A flat, greasy protein surface rewards a binder that buries hydrophobic side chains, while a charged one rewards matched salt bridges. The site here demands both at once. Aromatic and aliphatic side chains lie along its helices, with acids and bases set among them, so a binder has to fill the greasy parts without stranding a charge or crowding its neighbors.

The target is an antiterminator Q family protein from Serratia, and the binder is a nanobody, a single antibody domain that makes contact mainly through three loops, CDR1 to CDR3. Every structure and every verdict below comes from computation, not from a binding experiment.

Target sequence: MKLDMYEVLSRWGVWARESSGVDYPPIAAGFKGLLPPANSGKESCNDDDGLLIDGCVARLKKYKPDEYDLVIVHHVYGVSLRKIARIRRCSDGTIRKEMQIAEGFIMGILCMLNVQFGSIFN

Starting nanobody: QVQLQESGGGLVQAGGSLRLSCAASGQTSSIDGMGWFRQAPGKEREFVALIMLSSGTTYYADSVQGRFTISRDNAETTVYLQMNSLKPEDTAVYYCAAENGRRSLAVEGVNYWGQGTQVTVSS

Predicted structure:
């Protein structure tokens, strides 16, 4: 089965932006509203799939904190990979490689869990 | 619940400096990012700076790049905004913000805001 991990994280990111916030009129759009409008129409995922991927991303935080922050800033906060590379003063290729490391880490977890992907992300 | 308390605002002459502080308390372990926003009279609230707590990576609005520095105290969940070379257009209420970058059903509330602290830069 071919699973596009970038698309998996993109749909998880949409799901993650759906906040259950409790209090003030949020400036959630402040951090999460950095997502470019050109990303409108990107699909979310259901809660079971979202929770599964969220658990994988949580493990990434423990072992690969730089790659974890990249996933959050790009897929949840919506900052472009090119802008992240500029801020970190590294090449676009370096950022792409770090994203691929995050993707491989999560794919490895999913393989270990022996998860049936028939309904996950369609 | 997370509570945020800002301090350090005030009146300063153009070219001067101020340092804002934001102390987070409560259930702070799930916060992935903390930062600052500001709102000038008659304008919408705008992003100023963000620090990611796991990596320490910082982000700045173009209007403050090179003049403002966000940092944090690793021993406590406290962030600072060092504002140098202040201009009259930096006059605003500055809000501390904290956010969980993941949606967690075990943790309520993913966006938290302070009450704001006034910064006034006189010409």
């Amino acid at each position: 089965m071919k699973l596009d991990m970038y698309e998996v994280l993109s749909r998880w990111g949409v799901w993650a932006r759906e906040s259950s916030g409790v209090d003030y009129p949020p400036i959630a759009a402040g951090f999460k509203g950095l997502l470019p409008p050109a990303n409108s129409g990107k699909e979310s995922c259901n809660d079971d799939d979202g929770l599964l991927i969220d658990g994988c991303v949580a493990r990434l935080k423990k072992y690969k904190p730089d790659e974890y922050d990249l996933v959050i800033v790009h897929h949840v906060y919506g900052v472009s990979l090119r802008k992240i590379a500029r801020i970190r003063r590294c090449s676009d290729g370096t950022i792409r490689k770090e994203m691929q490391i995050a993707e491989g880490f999560i794919m490895g977890i999913l393989c270990m869990l022996n998860v049936q992907f028939g309904s996950i992300f369609n | 619940q997370v509570q945020l308390q800002e301090s350090g605002g005030g009146l300063v002459q153009a070219g001067g400096s101020l340092r804002l502080s934001c102390a987070a308390s409560g259930q702070t372990s799930s916060i992935d990012g903390m930062g600052w926003f500001r709102q000038a009279p008659g304008k919408e609230r705008e992003f100023v700076a963000l620090i990611m707590l796991s990596s320490g990576t910082t982000y700045y609005a173009d209007s403050v790049q090179g003049r403002f520095t966000i940092s944090r105290d690793n021993a406590e969940t406290t962030v600072y905004l060092q504002m140098n070379s202040l201009k009259p257009e930096d006059t605003a209420v500055y809000y501390c913000a904290a956010e969980n970058g993941r949606r967690s059903l075990a943790v309520e509330g993913v966006n938290y805001w302070g009450q704001g602290t006034q910064v006034t830069v006189s010409s």

Numbering simply counts along each chain as shown. In the starting model, the binder's CDR1 residue Asp32 forms a salt bridge with the target's Lys61 and a hydrogen bond to its Tyr68. In CDR2, Met52 packs on the target's Asp69, Ile72, Val73 and Tyr77. In CDR3, Arg102 pairs with the target's Asp54, and Arg103 pairs with its Glu18 and Asp47.

### Variant 1: positions 99, 105 and 111

Three CDR3 replacements come together: glutamate 99 to aspartate, leucine 105 to glycine, and asparagine 111 to histidine. Glu99 packs on the target's Phe31, Leu105 packs on its Leu51, and Asn111 only grazes Pro26 and Ala28.

Computed binding goes up, and this variant becomes the current lead. Asp99 now packs on the target's Tyr77 and hydrogen-bonds to it, and His111 packs on Tyr24. Gly105 gives up the packing on Leu51. A polar partner for Tyr77 may help, though the three replacements can't be separated.

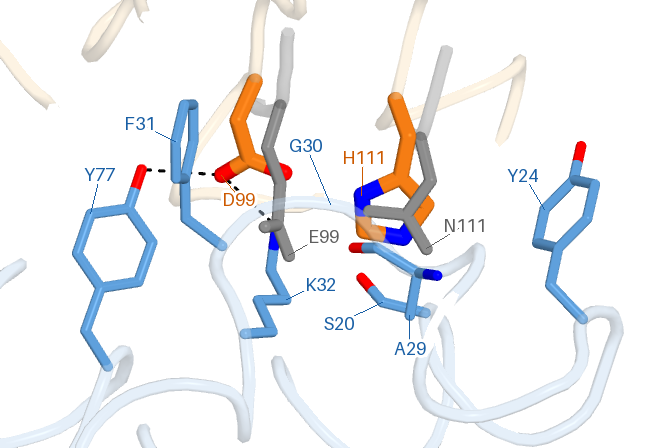
Glutamate 99 to aspartate and asparagine 111 to histidine, with the old side chains gray, the new ones orange, and target residues including Tyr24, Phe31 and Tyr77 blue. Dashes in these pictures mark polar contacts in a single prediction; the description keeps to bonds found in a majority of the models.

### Variant 2: positions 35 and 59

Glycine 35 to arginine is paired with tyrosine 59 to glutamine. Gly35, in CDR1, has no lasting contact with the target. Tyr59, in CDR2, packs on the target's Val73 and Ile87.

Predicted binding is far weaker, and the lead stays as it was. The model gives no trustworthy placement for this variant, so there are no new contacts to read. Glutamine is a poorer match than tyrosine for an aliphatic surface, but the large, charged Arg35 could equally be to blame.

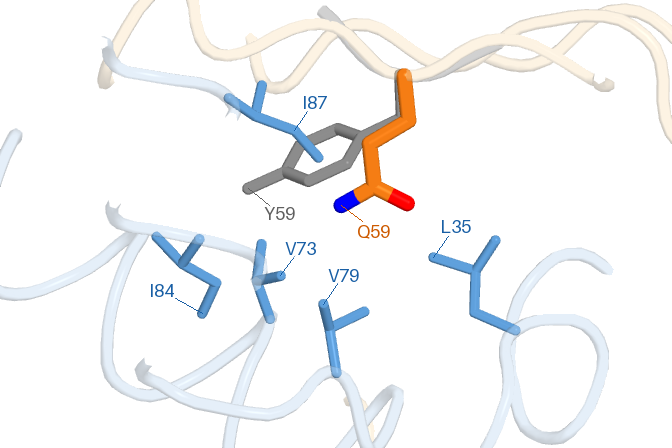
Tyrosine 59 to glutamine, laid onto the earlier design's pose, near the target's Val73, Val79 and Ile87.

### Variant 3: positions 99 and 103

Aspartate 99 becomes leucine and arginine 103 becomes phenylalanine. In the lead, Asp99 hydrogen-bonds to the target's Tyr77. Arg103 packs on Trp15, Ala16 and Ser19, its side chain hydrogen-bonds to Ser19 and to the backbone of Trp15, and its own backbone bonds to Asp54.

Computed binding drops steeply, and the lead is unchanged. Again the binder can't be placed with confidence. Both replacements swap a charged side chain for a greasy one, which would forfeit the side-chain hydrogen bonds, a plausible but unproven cause.

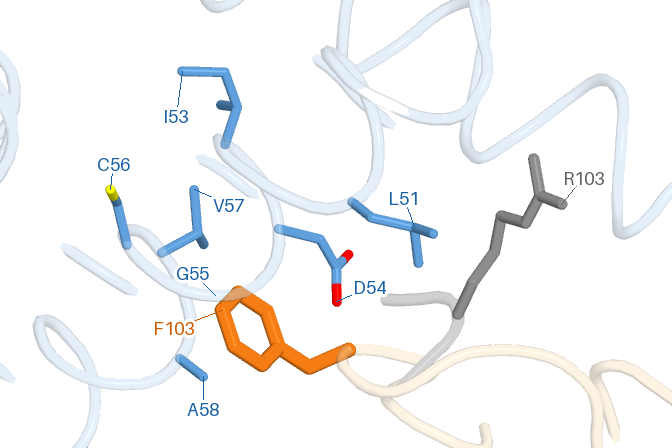
Arginine 103 to phenylalanine, laid onto the earlier design's pose, beside target residues including Leu51, Asp54 and Ala58.

### Variant 4: positions 33 and 106

Glycine 33 to alanine, in CDR1, joins alanine 106 to serine, in CDR3. Gly33 just grazes the target's Tyr77, and Ala106 has no steady contact.

Predicted binding is stronger, and this variant becomes the current lead. Ala33 packs on the target's Phe31 and Tyr77, while Ser106 makes only slight contact with Trp15 and Leu51. The added methyl group at 33 probably suits the two aromatic rings, although Ser106 may contribute too.

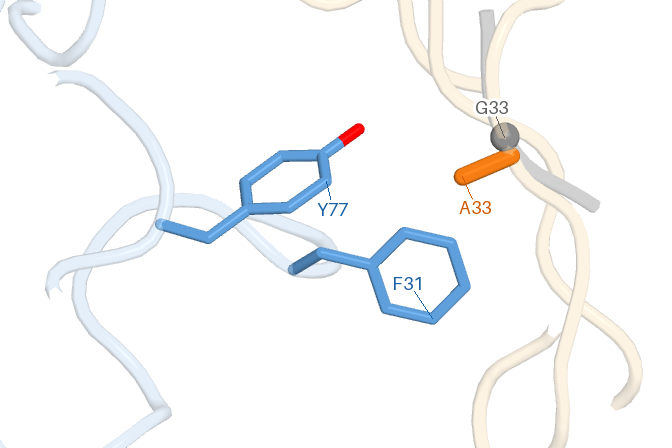
Glycine 33 to alanine, facing the target's Phe31 and Tyr77.

### Variant 5: positions 33, 55 and 106

This variant enlarges three side chains: alanine 33 to phenylalanine, serine 55 to tyrosine, and serine 106 to tyrosine. Ala33 packs on the target's Phe31 and Tyr77. Ser55, in CDR2, hydrogen-bonds to Asp69 through both its side chain and its backbone. Ser106 lies lightly against Trp15 and Leu51.

Computed binding falls a long way, so the lead holds. No reliable pose emerges. Crowding is the natural suspicion when three small residues grow at once, but the model can't show which one matters.

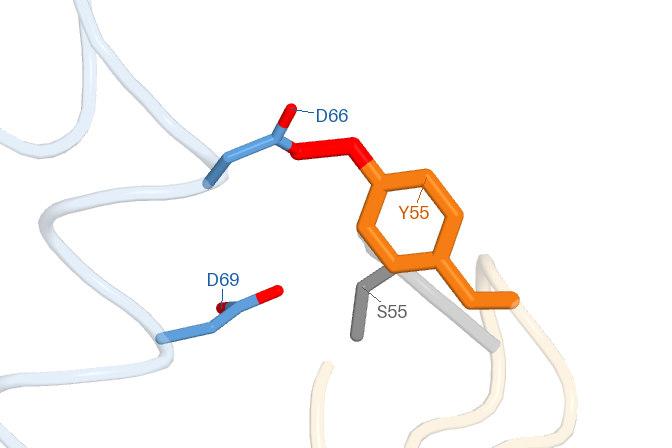
Serine 55 to tyrosine, near the target's Asp66 and Asp69.

### Variant 6: positions 101 and 107

Glycine 101 to valine comes with valine 107 to proline, both in CDR3. Gly101 has only light contacts, among them the target's Ile72, Val76 and Tyr77. Val107 brushes Asp47.

Computed binding is essentially level, and the lead is kept. Val101 packs firmly on Ile72, Val76 and Tyr77, as a greasy side chain should there. But the whole pose shifts: Ala33 and Ala97 lose their packing on the target's Phe31, the backbone of Asn100 loses its hydrogen bond to Lys32, and Arg102 ends up near the like-charged Lys61. These losses may offset the gain.

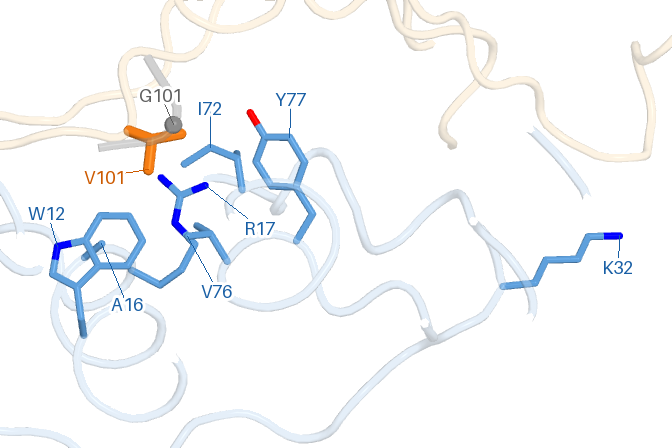
Glycine 101 to valine, against the target's Ile72, Val76 and Tyr77.

### Variant 7: positions 101 and 102

Glycine 101 to aspartate is combined with arginine 102 to lysine. Gly101 still has only light contacts. Arg102 forms a salt bridge with the target's Asp54 and packs on Trp12, Asp54, Val57, Ala58 and Tyr68.

Predicted binding is far weaker, and the lead stays in place. Asp101 does gain a salt bridge with the target's Lys61. Lys102, however, packs only on Ala16 and Asp54 and no longer forms the salt bridge, even though it keeps the positive charge. Arginine's larger, flatter head group may simply suit this pocket better.

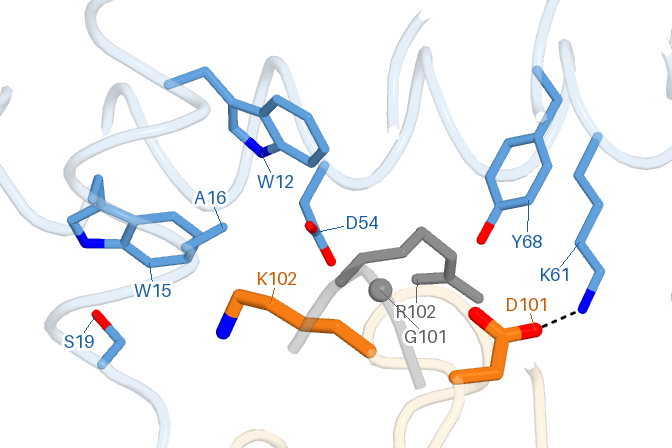
Glycine 101 to aspartate and arginine 102 to lysine, near the target's Trp12, Asp54, Lys61 and Tyr68.

### Variant 8: positions 58, 99 and 104

The replacements are threonine 58 to valine, aspartate 99 to valine, and serine 104 to lysine. Thr58 grazes the target's Ile87. Asp99 packs on Phe31, Lys32 and Tyr77 and hydrogen-bonds to Tyr77. Ser104 bonds to Asp54 through its backbone.

Computed binding goes down sharply, and the lead is retained. Lys104 finds salt bridges with the target's Glu18 and Asp47, yet the pose shifts and Ala33 loses its packing on Phe31 and Tyr77. Val99 still touches Tyr77, but its side chain can't form a hydrogen bond, a likely part of the cost.

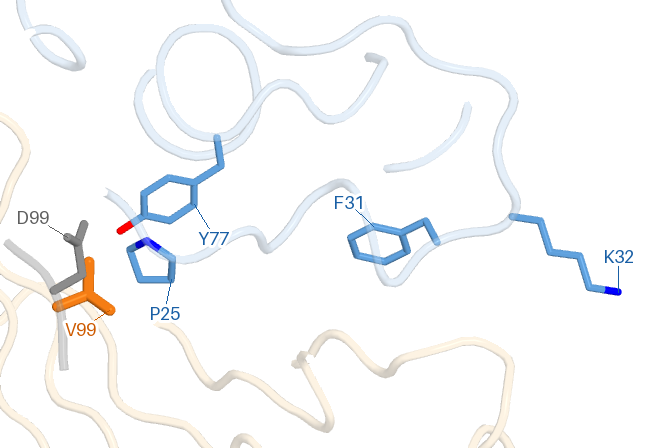
Aspartate 99 to valine, near the target's Pro25, Phe31, Lys32 and Tyr77.

### Variant 9: positions 54, 57 and 104

Two prolines enter CDR2, serine 54 to proline and threonine 57 to proline, alongside serine 104 to tyrosine in CDR3. Ser54 grazes the target's Pro65 and Asp69, Thr57 grazes Ile87 and Arg88, and the backbone of Ser104 bonds to Asp54.

Predicted binding is much weaker, and the lead does not change. With no dependable pose, contacts can't explain the result. Proline stiffens a backbone, so a distorted CDR2 is possible, as is a clash from the bulky Tyr104.

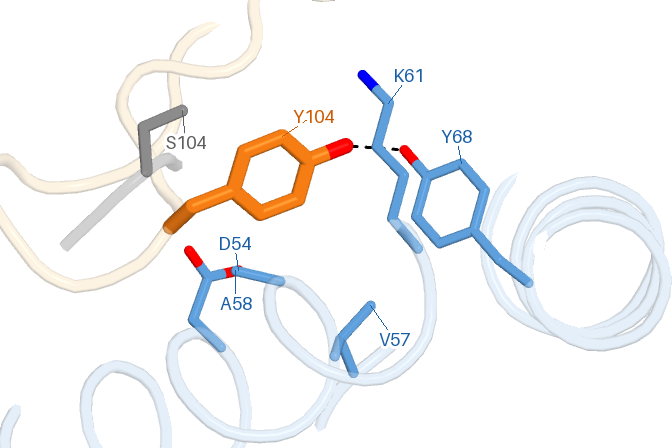
Serine 104 to tyrosine, near the target's Asp54, Ala58, Lys61 and Tyr68.

### Variant 10: positions 32 and 101

Aspartate 32 to serine is tried with glycine 101 to histidine. Asp32 holds the salt bridge with the target's Lys61 and the hydrogen bond to Tyr68. Gly101 keeps its light contacts.

Computed binding goes down, and the lead remains. His101 packs on the target's Tyr68 and Ile72 and hydrogen-bonds to Tyr68. Ser32 still packs on Tyr68 but, being uncharged, can't pair with Lys61. That loss is the simplest explanation, though Arg102 also loses its packing on Val57 and Tyr68.

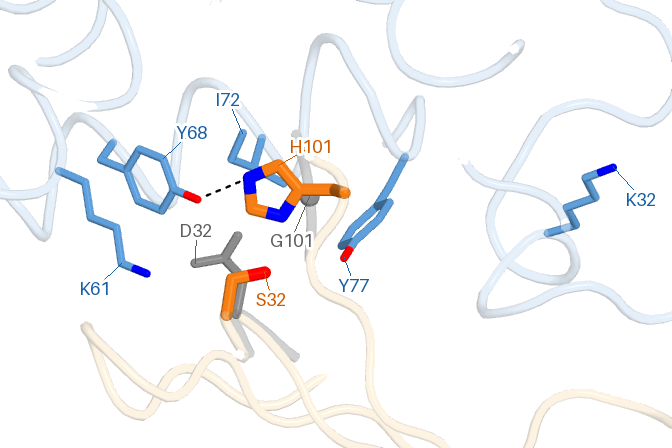
Aspartate 32 to serine and glycine 101 to histidine, around the target's Lys61, Tyr68 and Ile72.

### Variant 11: positions 57 and 101

Threonine 57 to aspartate is paired with glycine 101 to valine, a replacement seen earlier in other company. Thr57 grazes the target's Ile87 and Arg88, and Gly101 has only its light contacts.

Predicted binding is stronger, and this variant becomes the current lead. Asp57 forms a salt bridge with the target's Arg88, and Val101 packs on Ile72, Val76 and Tyr77. These gains come despite the loss of Arg102's salt bridge with Asp54. Opposite charges at 57 and 88 offer a reasonable explanation, but valine may share in it.

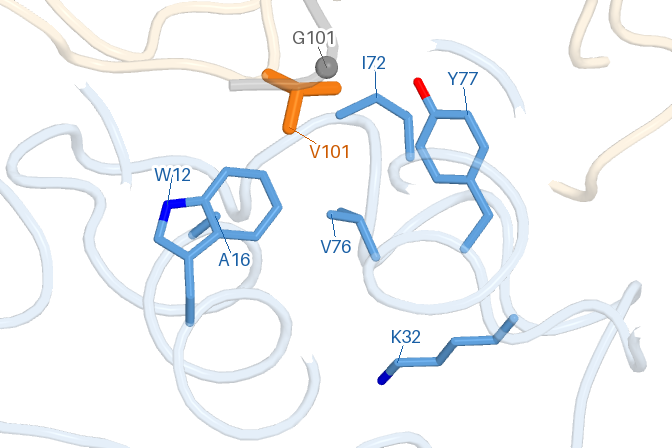
Glycine 101 to valine, packed near the target's Ile72, Val76 and Tyr77.

### Variant 12: positions 57 and 104

Aspartate 57 becomes isoleucine and serine 104 becomes lysine. Asp57 holds the salt bridge with the target's Arg88, while Ser104 packs on Asp54 and bonds to it through its backbone.

Computed binding goes down, so the lead carries on unchanged. Lys104 gains a salt bridge with the target's Asp47, and Arg102 regains its own with Asp54. Against that, Ile57 can't pair with Arg88, and Arg103 loses its packing on Trp15 and its backbone bond to Asp54. The missing charge at 57 is a likely contributor.

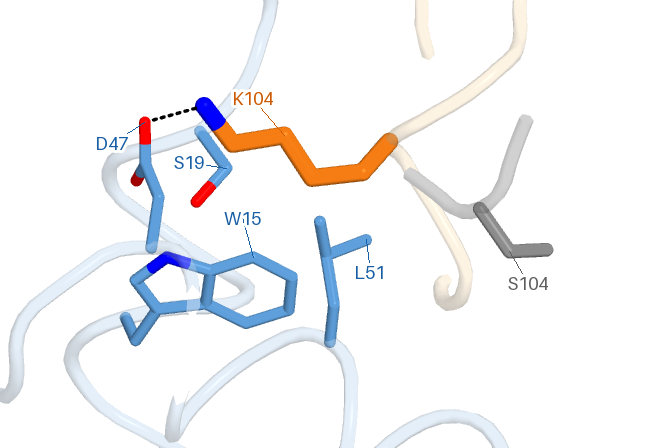
Serine 104 to lysine, with the old binder laid onto the new pose, near the target's Trp15, Ser19 and Asp47.

### Variant 13: positions 103, 104 and 109

Lysine returns at 104, now with a different neighbor: arginine 103 to glycine, serine 104 to lysine, and glycine 109 to proline. Arg103 packs on the target's Trp15 and Ser19 and bonds to Asp54 through its backbone, as Ser104 also does. Gly109 grazes Ser20.

Computed binding goes up, and this variant becomes the current lead. Lys104 forms a salt bridge with the target's Glu18, packs on Trp15 and Ala16, and hydrogen-bonds to the backbone of Trp15. Arg102 recovers its salt bridge with Asp54. Gly103 and Pro109 make no steady contact. Removing Arg103 may free space and acidic partners for Lys104, but Pro109 can't be ruled out as a factor.

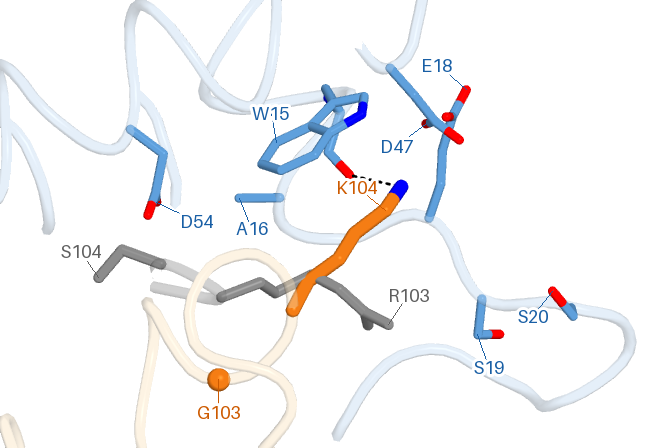
Arginine 103 to glycine and serine 104 to lysine, beside the target's Trp15, Ala16, Glu18 and Asp54.

### Variant 14: positions 52 and 104

Methionine 52 to asparagine, in CDR2, joins lysine 104 to phenylalanine. Met52 packs on the target's Asp69, Ile72, Val73 and Tyr77. Lys104 holds the salt bridge with Glu18 and the contacts around Trp15.

Predicted binding is far weaker, and the lead stands. The pose is too uncertain to interpret. Asparagine is a polar substitute on a greasy patch, and phenylalanine can't answer an acid, so either could be costly.

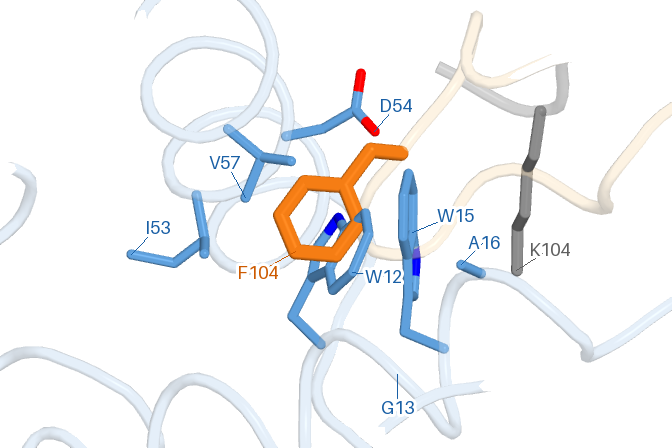
Lysine 104 to phenylalanine, laid onto the earlier design's pose, near the target's Trp15, Ala16 and Asp54.

### Variant 15: positions 52, 97 and 102

The replacements are methionine 52 to glutamate, alanine 97 to tyrosine, and arginine 102 to asparagine. Met52 has the same packing as before, Ala97 has no steady contact, and Arg102 pairs with the target's Asp54 while packing on Ala58 and Tyr68.

Computed binding collapses, and the lead is not replaced. No credible pose is available. Glutamate puts a charge on a largely greasy patch, and asparagine has no charge to offer Asp54; either loss, or the bulk of Tyr97, could be responsible.

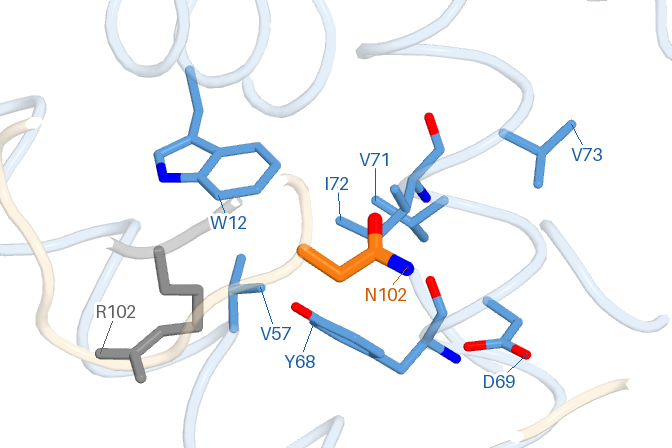
Arginine 102 to asparagine, laid onto the earlier design's pose, near the target's Trp12, Val57 and Tyr68.

### The final design

The best design overall is Variant 13, whose predicted binding is far stronger than that of the starting nanobody.

Final nanobody: QVQLQESGGGLVQAGGSLRLSCAASGQTSSIDAMGWFRQAPGKEREFVALIMLSSGDTYYADSVQGRFTISRDNAETTVYLQMNSLKPEDTAVYYCAADNVRGKGSVEPVHYWGQGTQVTVSS

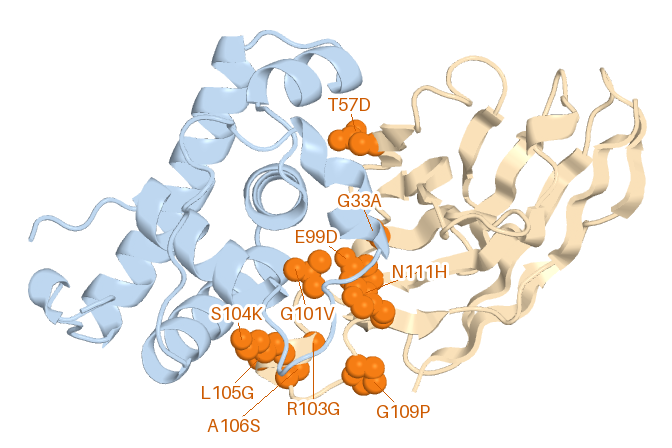
The whole final complex, with the target pale blue, the binder pale orange, and the side chains that differ from the start shown as orange spheres.

### What this target wants from a binder

The predictions favor a greasy center ringed by matched charges. On the binder, Met52, Tyr59 and Val101 cover the target's Ile72, Val73, Val76, Tyr77 and Ile87. Polar or charged replacements at 52 and 59 appear only in much weaker variants, always with other changes. Position 33 seems to want something small, such as alanine.

Around that center, the predictions favor acids at binder positions 32 and 57, facing the target's Lys61 and Arg88, and aspartate at 99 for Tyr77. Ser55 is worth keeping for its hydrogen bonds to Asp69. Arginine suits position 102, opposite Asp54: lysine and asparagine there both come with steep predicted losses, though neither was tried alone.

Position 104 teaches the most caution. Lysine there reaches the target's acids in every variant that carries it, yet predicted binding improves only when glycine replaces Arg103 and proline replaces Gly109. A new salt bridge is not enough if the rest of the interface pays for it. The predictions also advise against adding bulk at several small positions at once, or placing prolines in CDR2, though which of those changes does the harm remains open.